The target was 5-formyltetrahydrofolate cyclo-ligase from an Actinomycetes bacterium.

Target sequence: MVSRSKDTVRQQSIEARSARETSEIIAAGNAIAAHDWNMLCPGKLVTCFVAMATEPPTSQLRDQLRALGKSVALPVMQAGNTLAWGYDDDSLTQNSYGILEPNISKIDLNSASAIIIPALRVGLDGTRLGRGAGYYDRALAKLSPHSQGGPLRICLVFDDDVDDSVPSESHDAPIDVIVTPTKVTWVTT

Starting nanobody, numbered sequentially along the chain: QVQLQESGGGLVQAGGSLRLSCAASGNIFFDSVLGWYRQAPGKERELVAGIFPGGVANYADSVKGRFTISRDNAKNTVYLQMNSLKPEDTAVYYCAVSWIPYGLSEESFKYWGQGTQVTVSS

Predicted complex (target, then binder):
């Protein structure tokens, strides 16, 4: 019952995103990169991701983070829907799914200033809904909450992907900050 | 509601060719995995071919080298070109769409067509 509610929201979000104009997608990526990322990610290590065609683009954000002197980590898909990590550099290659990945490096994510996470929708209450493969839920489960010294958990979504809450389960990992093209919103509980 | 419609099935002699098409009534193919499954009578449904958002294709061993999957996201259409057909290719063929871009597991495919019959005579 709960899983069908999640799938209904996922379907609606994917359909809406697939209808978005390319110029709006590009503008969203530029606007996201224009926020004050030195304030959000004051430390030297931050994770990001390489956006899919209908996700908020991250190429300008990743360039900006590196220009601010940060090391940017990107995910590498592993068996069991788990993630390894490597540095964003000129050596990215496509995996068997067509997604750009770095060479794997030893990276201590718990020491990262922030982990920047894709989502289909986010709630103002800190709930997050992804595509359903569970990669980031597994990655976050291994990390300390930000309040206990772990990385700040930042989701990138479009402005219309924000609700009061989204379908979630009690063990789903919450987020700390919602970043959209127009807003940076800190989750308060 | 998004609907998938297959076409291009039919009766063909062994060694022949067919091209299946599947069109969607909504705009769901970007960033999605597109797949063709088949089911012969009395058998379990099996993946024939899948194509990821970036265009990388994966094939069942039994069809590799004979079948080609392709996608046209602008037309919301996925194709299966079937060459060198064999009697064991006889089945109902279904197109399917998954919004999870990271794999070909059957449970991740949320949209399914009604199926089109392919019959290969010996």
């Amino acid at each position: 019952m709960v899983s069908r509610s999640k799938d209904t929201v996922r379907q609606q979000s994917i359909e809406a995103r697939s209808a978005r104009e390319t110029s709006e997608i590009i503008a969203a990526g530029n606007a996201i990169a224009a926020h004050d990322w030195n304030m959000l990610c004051p430390g030297k290590l931050v994770t990001c991701f390489v956006a899919m065609a209908t996700e908020p683009p991250t190429s300008q954000l990743r360039d900006q983070l590196r220009a601010l002197g940060k090391s940017v980590a990107l995910p590498v898909m592993q068996a069991g829907n788990t993630l390894a990590w490597g540095y964003d550099d000129d050596s990215l290659t496509q995996n068997s799914y067509g997604i750009l990945e770095p060479n794997i490096s030893k990276i201590d994510l718990n020491s990262a200033s922030a982990i920047i996470i894709p989502a289909l929708r986010v709630g103002l209450d800190g709930t997050r809904l992804g595509r359903g493969a569970g990669y980031y839920d597994r990655a976050l489960a291994k990390l300390s909450p930000h309040s206990q010294g772990g990385p700040l958990r930042i989701c990138l979504v479009f402005d219309d992907d924000v609700d009061d809450s989204v379908p979630s389960e009690s063990h789903d990992a919450p987020i700390d900050v919602i970043v959209t093209p127009t807003k940076v919103t800190w989750v308060t509980t | 509601q998004v609907q998938l419609q297959e076409s291009g099935g039919g009766l063909v002699q062994a060694g022949g060719s067919l091209r299946l098409s599947c069109a969607a009534s909504g705009n769901i193919f970007f960033d999605s995995v597109l797949g063709w499954y088949r089911q012969a009578p009395g058998k379990e449904r099996e993946l024939v071919a899948g194509i990821f958002p970036g265009g990388v294709a994966n094939y069942a061993d039994s069809v590799k080298g004979r079948f080609t999957i392709s996608r046209d996201n602008a037309k919301n259409t996925v194709y299966l070109q079937m060459n060198s057909l064999k009697p064991e290719d006889t089945a109902v063929y279904y197109c399917a769409v998954s919004w999870i871009p990271y794999g070909l597991s059957e449970e991740s495919f949320k949209y399914w067509g009604q199926g089109t019959q392919v019959t290969v005579s010996s």

All structures and binding outcomes described here came from computational prediction, and none was measured.

## Candidate 1: D31→E + Y102→V

The paired mutations D31→E + Y102→V reduced predicted binding relative to the starting nanobody, which served as the template. In CDR1, D31 had hydrogen-bonded to the target loop at A53 and T54. Glutamate kept those bonds and formed a salt bridge with target R131, but no longer packed against A53. In CDR3, valine gave up the tyrosine's contacts with target M77, I99 and Y135 and touched N81 and A133 instead. Losing that largely hydrophobic packing may have been costly, although the two effects could not be separated.

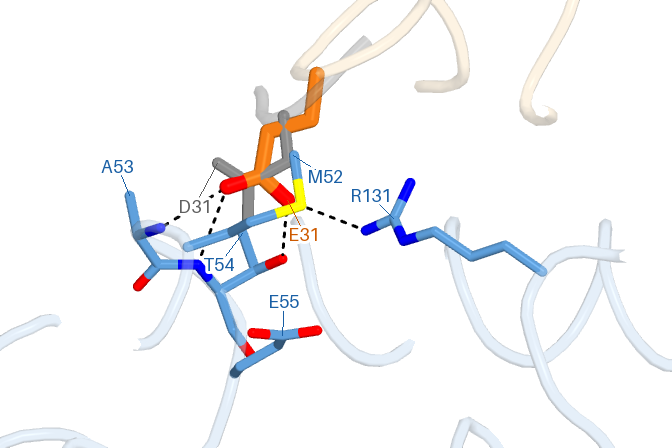
D31→E beside target M52, A53, T54, E55 and R131, with the old side chain in gray, the new one in orange and target residues in blue. Each close-up shows one of several predicted models, with close polar atoms joined by dashes; the text goes by what most predictions agree on, which may be fewer bonds.

## Candidate 2: D31→Y + I100→L

Computed binding went down sharply with D31→Y + I100→L, and the nanobody could not be placed reliably on the target. Tyrosine put a bulky ring where a small carboxylate had bonded to the target loop. Leucine shifted the branching of a CDR3 side chain that had rested on target G132. Either could have spoiled a close fit.

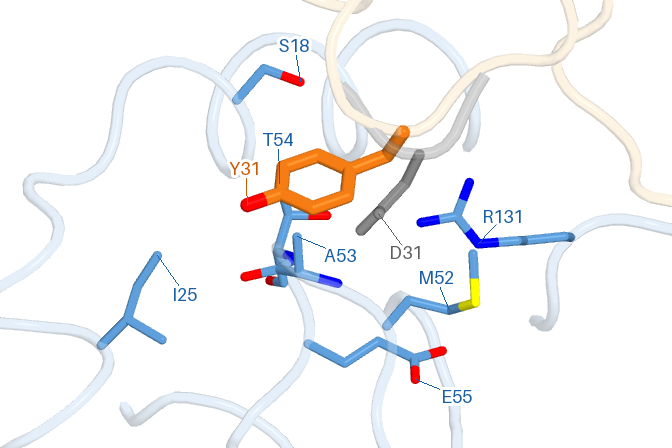
D31→Y laid onto the earlier design's pose, with target S18, I25, M52, A53, T54, E55 and R131.

## Candidate 3: D31→E

On its own, D31→E was predicted to destabilize the complex severely, leaving no dependable binding geometry. Glutamate preserves the charge and adds only a methylene group, which suggested that the bonds to target A53 and T54 depended on aspartate's short reach. The contacts did not explain why the same mutation had done less harm alongside Y102→V.

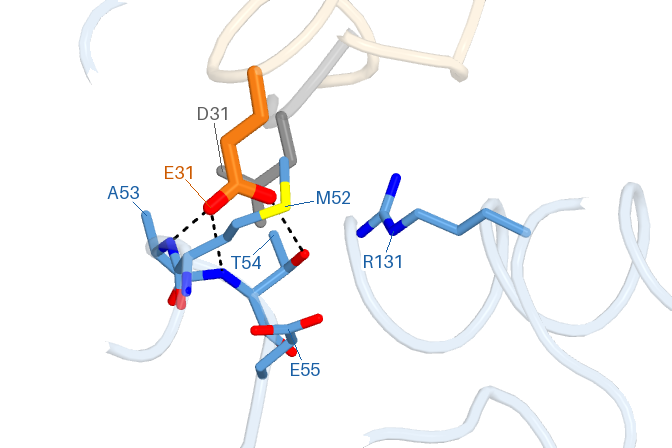
D31→E near target M52, A53, T54, E55 and R131.

## Candidate 4: G54→L

Predicted binding was improved by G54→L in CDR2. Glycine had only grazed target Y97 and G98, whereas leucine packed against G98 and I99 on a target strand. The gain probably came from covering a nonpolar surface that glycine, lacking a side chain, had left unused. Elsewhere, binder V2 and F30 gained contacts with target Q11 and S18, respectively, while binder V56 lost its contact with S96. This candidate became the template.

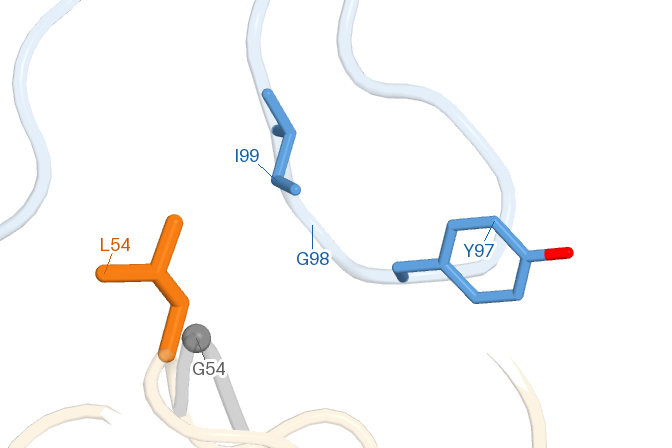
G54→L with target Y97, G98 and I99.

## Candidate 5: F52→V + P101→A

The combination F52→V + P101→A was predicted to impair binding greatly, and no credible docked arrangement emerged. F52 in CDR2 had packed against target Y97, and P101 in CDR3 against target M52 and R131. Both replacements offered less surface, and alanine also removed proline's restraint on the backbone. Lost packing, a looser loop or both could have been responsible.

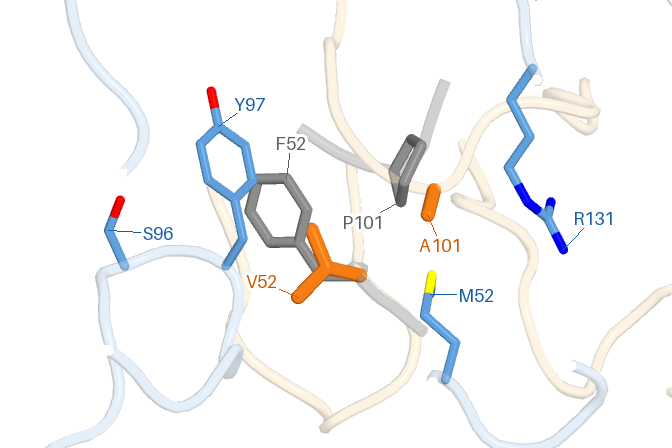
P101→A and F52→V among target M52, S96, Y97 and R131.

## Candidate 6: F52→I + L54→S

With F52→I + L54→S, predicted binding fell steeply and the nanobody's position became uncertain. Isoleucine remained hydrophobic but lacked the flat ring that had met target Y97. The small, polar serine was unlikely to cover target G98 and I99 as leucine had. Both candidates lacking F52 had now fared badly, though each carried a second mutation.

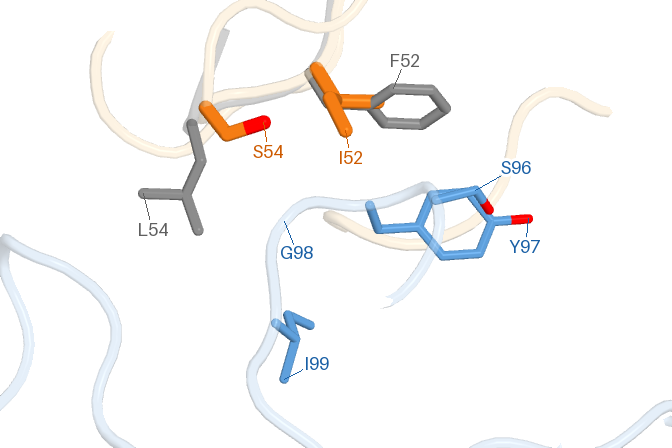
L54→S and F52→I beside target S96, Y97, G98 and I99.

## Candidate 7: I28→Y + I100→S

A large drop in computed binding followed I28→Y + I100→S, with no trustworthy model of the complex. I28 in CDR1 had lain against E15 on a target helix, where tyrosine may have been too bulky. In this template, I100 packed along target R131, G132 and A133, and serine would have supplied little of that nonpolar surface. Neither mutation could be blamed individually.

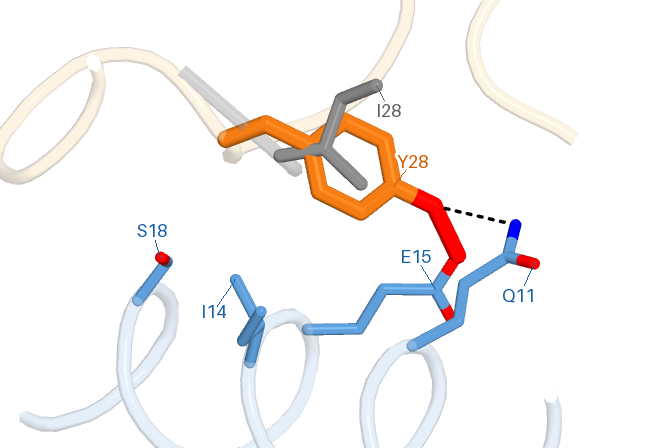
I28→Y near target Q11, I14, E15 and S18.

## Candidate 8: D31→N + Y102→K

D31→N + Y102→K was predicted to destabilize the complex strongly, and the binding mode was left unresolved. The template's D31 formed a salt bridge with target R131 in addition to its bonds with A53 and T54. Asparagine has a similar size but lacks the charge needed for that bridge. Lysine, meanwhile, introduced a flexible, charged chain where an aromatic ring had packed among target M77, Y97, I99 and Y135. Both changes plausibly contributed.

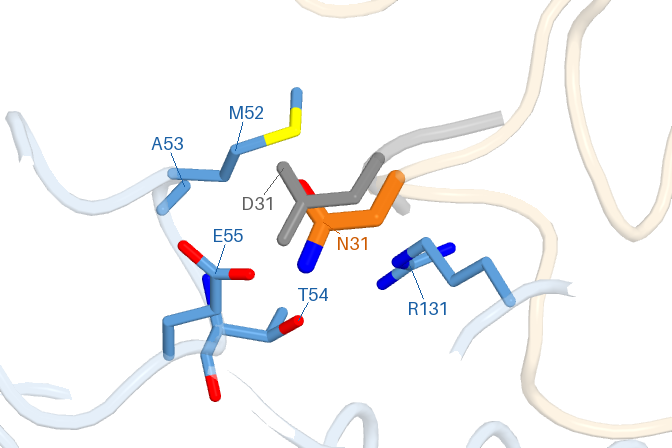
D31→N laid onto the earlier design's pose, with target M52, A53, T54, E55 and R131.

## Candidate 9: P101→E + G103→Y

Predicted binding was greatly reduced by P101→E + G103→Y, and no convincing placement was found. Glutamate replaced the compact ring that had sat against target M52 and R131, while tyrosine added bulk where glycine had only brushed target Y97. Because proline and glycine both have unusual backbone preferences, the pair may have distorted CDR3.

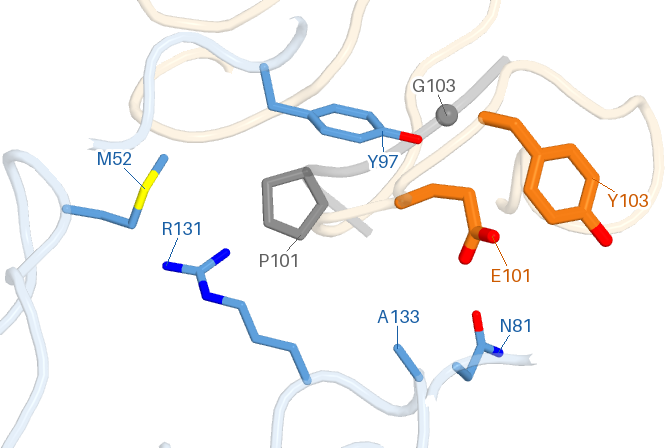
P101→E and G103→Y with target M52, N81, Y97, R131 and A133.

## Candidate 10: F30→K + S105→T

Computed binding went up with F30→K + S105→T. In CDR1, lysine preserved phenylalanine's packing against target S18 and T54 and added a hydrogen bond to the backbone of S18. Neither serine nor threonine at CDR3 position 105 made a persistent target contact. The new bond was therefore the more visible explanation, although an indirect effect of threonine remained possible. Both mutations passed into the template.

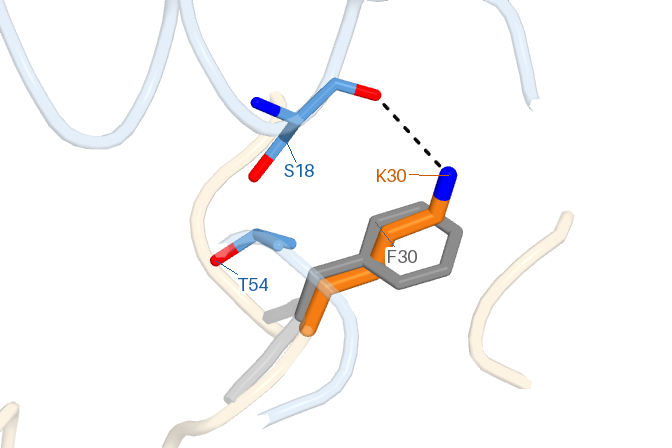
F30→K with target S18 and T54.

## Candidate 11: K30→G + I100→S

K30→G + I100→S was predicted to impair binding severely. Glycine lost the hydrogen bond to target S18 and only skimmed S18 and T54. Serine retained a faint contact with target A133, where isoleucine had packed along R131, G132 and A133. The salt bridge between binder K110 and target D7 also disappeared. Shortening both side chains seemed to have stripped support from CDR1 and CDR3 at once.

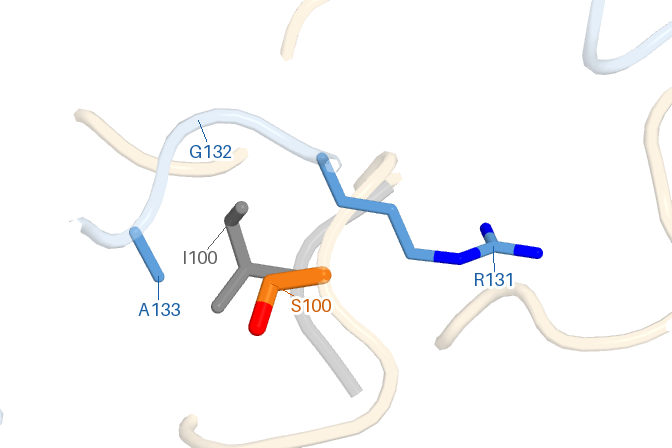
I100→S beside target R131, G132 and A133.

## Candidate 12: Y102→F

Predicted binding was essentially unchanged by Y102→F, and the template was retained. Phenylalanine packed against target M77, Y97, I99 and Y135, just as tyrosine had. The ring thus appeared to provide the useful interaction, with little contribution from the hydroxyl.

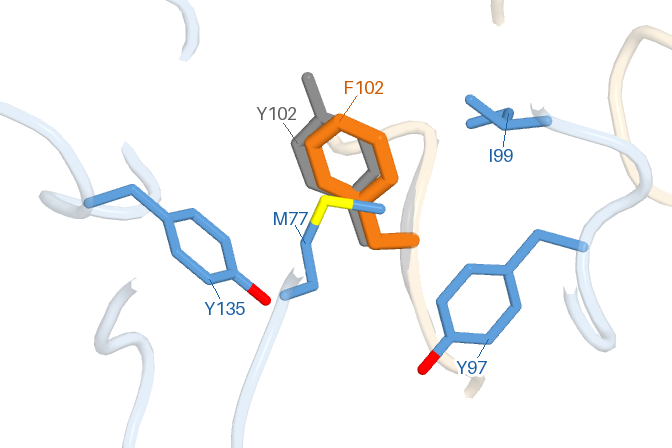
Y102→F among target M77, Y97, I99 and Y135.

## Candidate 13: K30→I + W99→L

The mutations K30→I + W99→L were predicted to stabilize the complex. Isoleucine kept the packing against target S18 and T54 but lost lysine's hydrogen bond, so that bond was evidently dispensable in this combination. In CDR3, leucine gave up tryptophan's contacts with target D7, R10 and Q11, while keeping the packing on I14 and the backbone hydrogen bond to R131. Binder I28 also gained a contact with I14.

A smaller side chain at position 99 may have let the nanobody settle better against the target helix, but the contacts did not clearly explain the gain, and neither mutation was tested alone. The candidate became the new template.

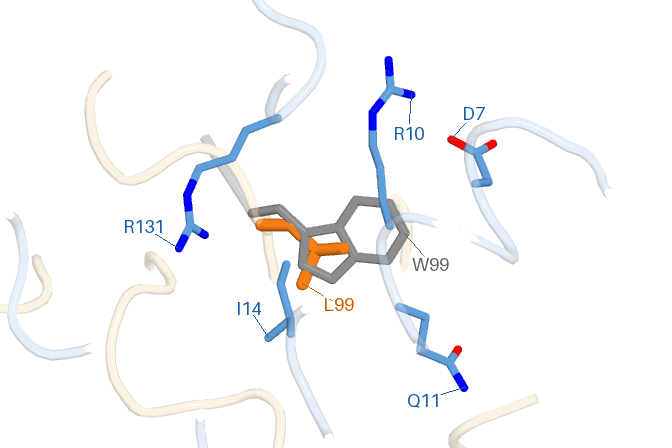
W99→L with target D7, R10, Q11, I14 and R131.

## Candidate 14: G26→Y + Y102→G

Computed binding dropped heavily with G26→Y + Y102→G. The new CDR1 tyrosine hydrogen-bonded to target Q11 and packed against Q11 and E15, but G102 kept only a glancing contact with target Y97. Although binder P101 gained a contact with target M77, it lost R131. Binder I28 also lost its packing on E15, and Y111 its hydrogen bond to Q11. Removal of the ring at position 102 was a likely cause, though Y26 may also have displaced its neighbors.

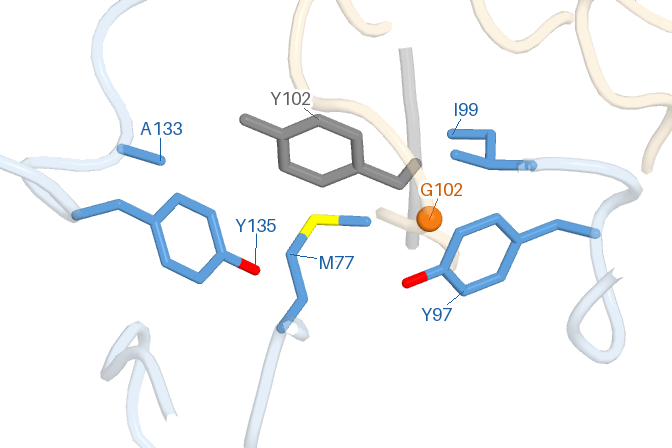
Y102→G near target M77, Y97, I99, A133 and Y135.

## Candidate 15: Y102→F

Applied to the updated template, Y102→F left predicted binding about the same. The ring again contacted target M77, Y97, I99 and Y135, supporting the inference that the hydroxyl mattered little. The template kept its tyrosine.

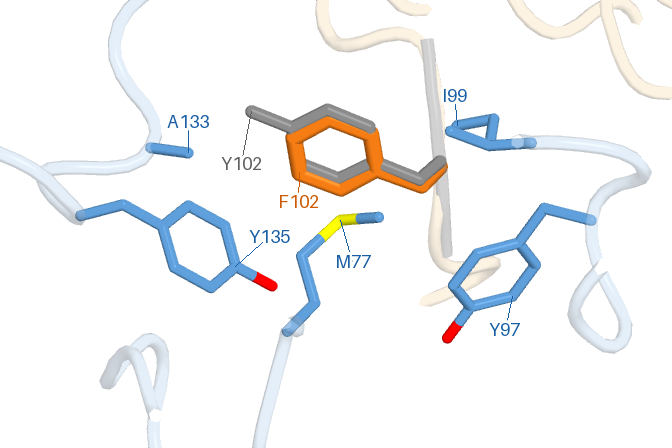
Y102→F with target M77, Y97, I99, A133 and Y135.

## The final design and the target's preferences

Candidate 13 was the best design overall. It carried F30→I + G54→L + W99→L + S105→T, had a confidently modelled interface, and was predicted to bind far better than the starting nanobody.

Final sequence: QVQLQESGGGLVQAGGSLRLSCAASGNIFIDSVLGWYRQAPGKERELVAGIFPLGVANYADSVKGRFTISRDNAKNTVYLQMNSLKPEDTAVYYCAVSLIPYGLTEESFKYWGQGTQVTVSS

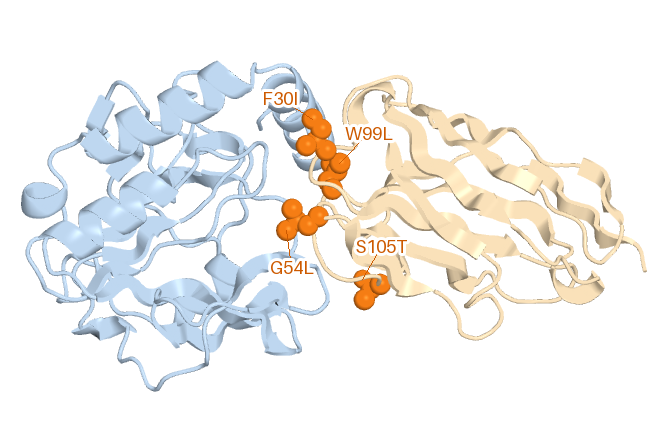
The whole final complex, with the target in pale blue, the binder in pale orange and side chains that differ from the start as orange spheres.

The predictions favored a short, negatively charged anchor at binder position 31, where aspartate bonded to target A53 and T54 and paired with R131. They also favored broad coverage of the target surface formed by M77, Y97, G98, I99 and Y135, using leucine at binder position 54 and either tyrosine or phenylalanine at 102. Binder F52, I100 and P101 appeared worth preserving for their packing against target Y97, M52 and the R131–A133 loop, although they were only ever changed in paired mutations.

Along the target helix bearing I14, E15 and S18, the best design used medium-sized aliphatic side chains: I28, I30 and L99. Position 30 accommodated varied chemistry in residues that reached target S18 and T54. The predictions argued most directly against lengthening D31. Less directly, they disfavored removing its charge, shrinking the side chains at positions 30, 52, 54 and 100–102, placing a charge at 101 or 102, and introducing tyrosine at 26, 28, 31 or 103.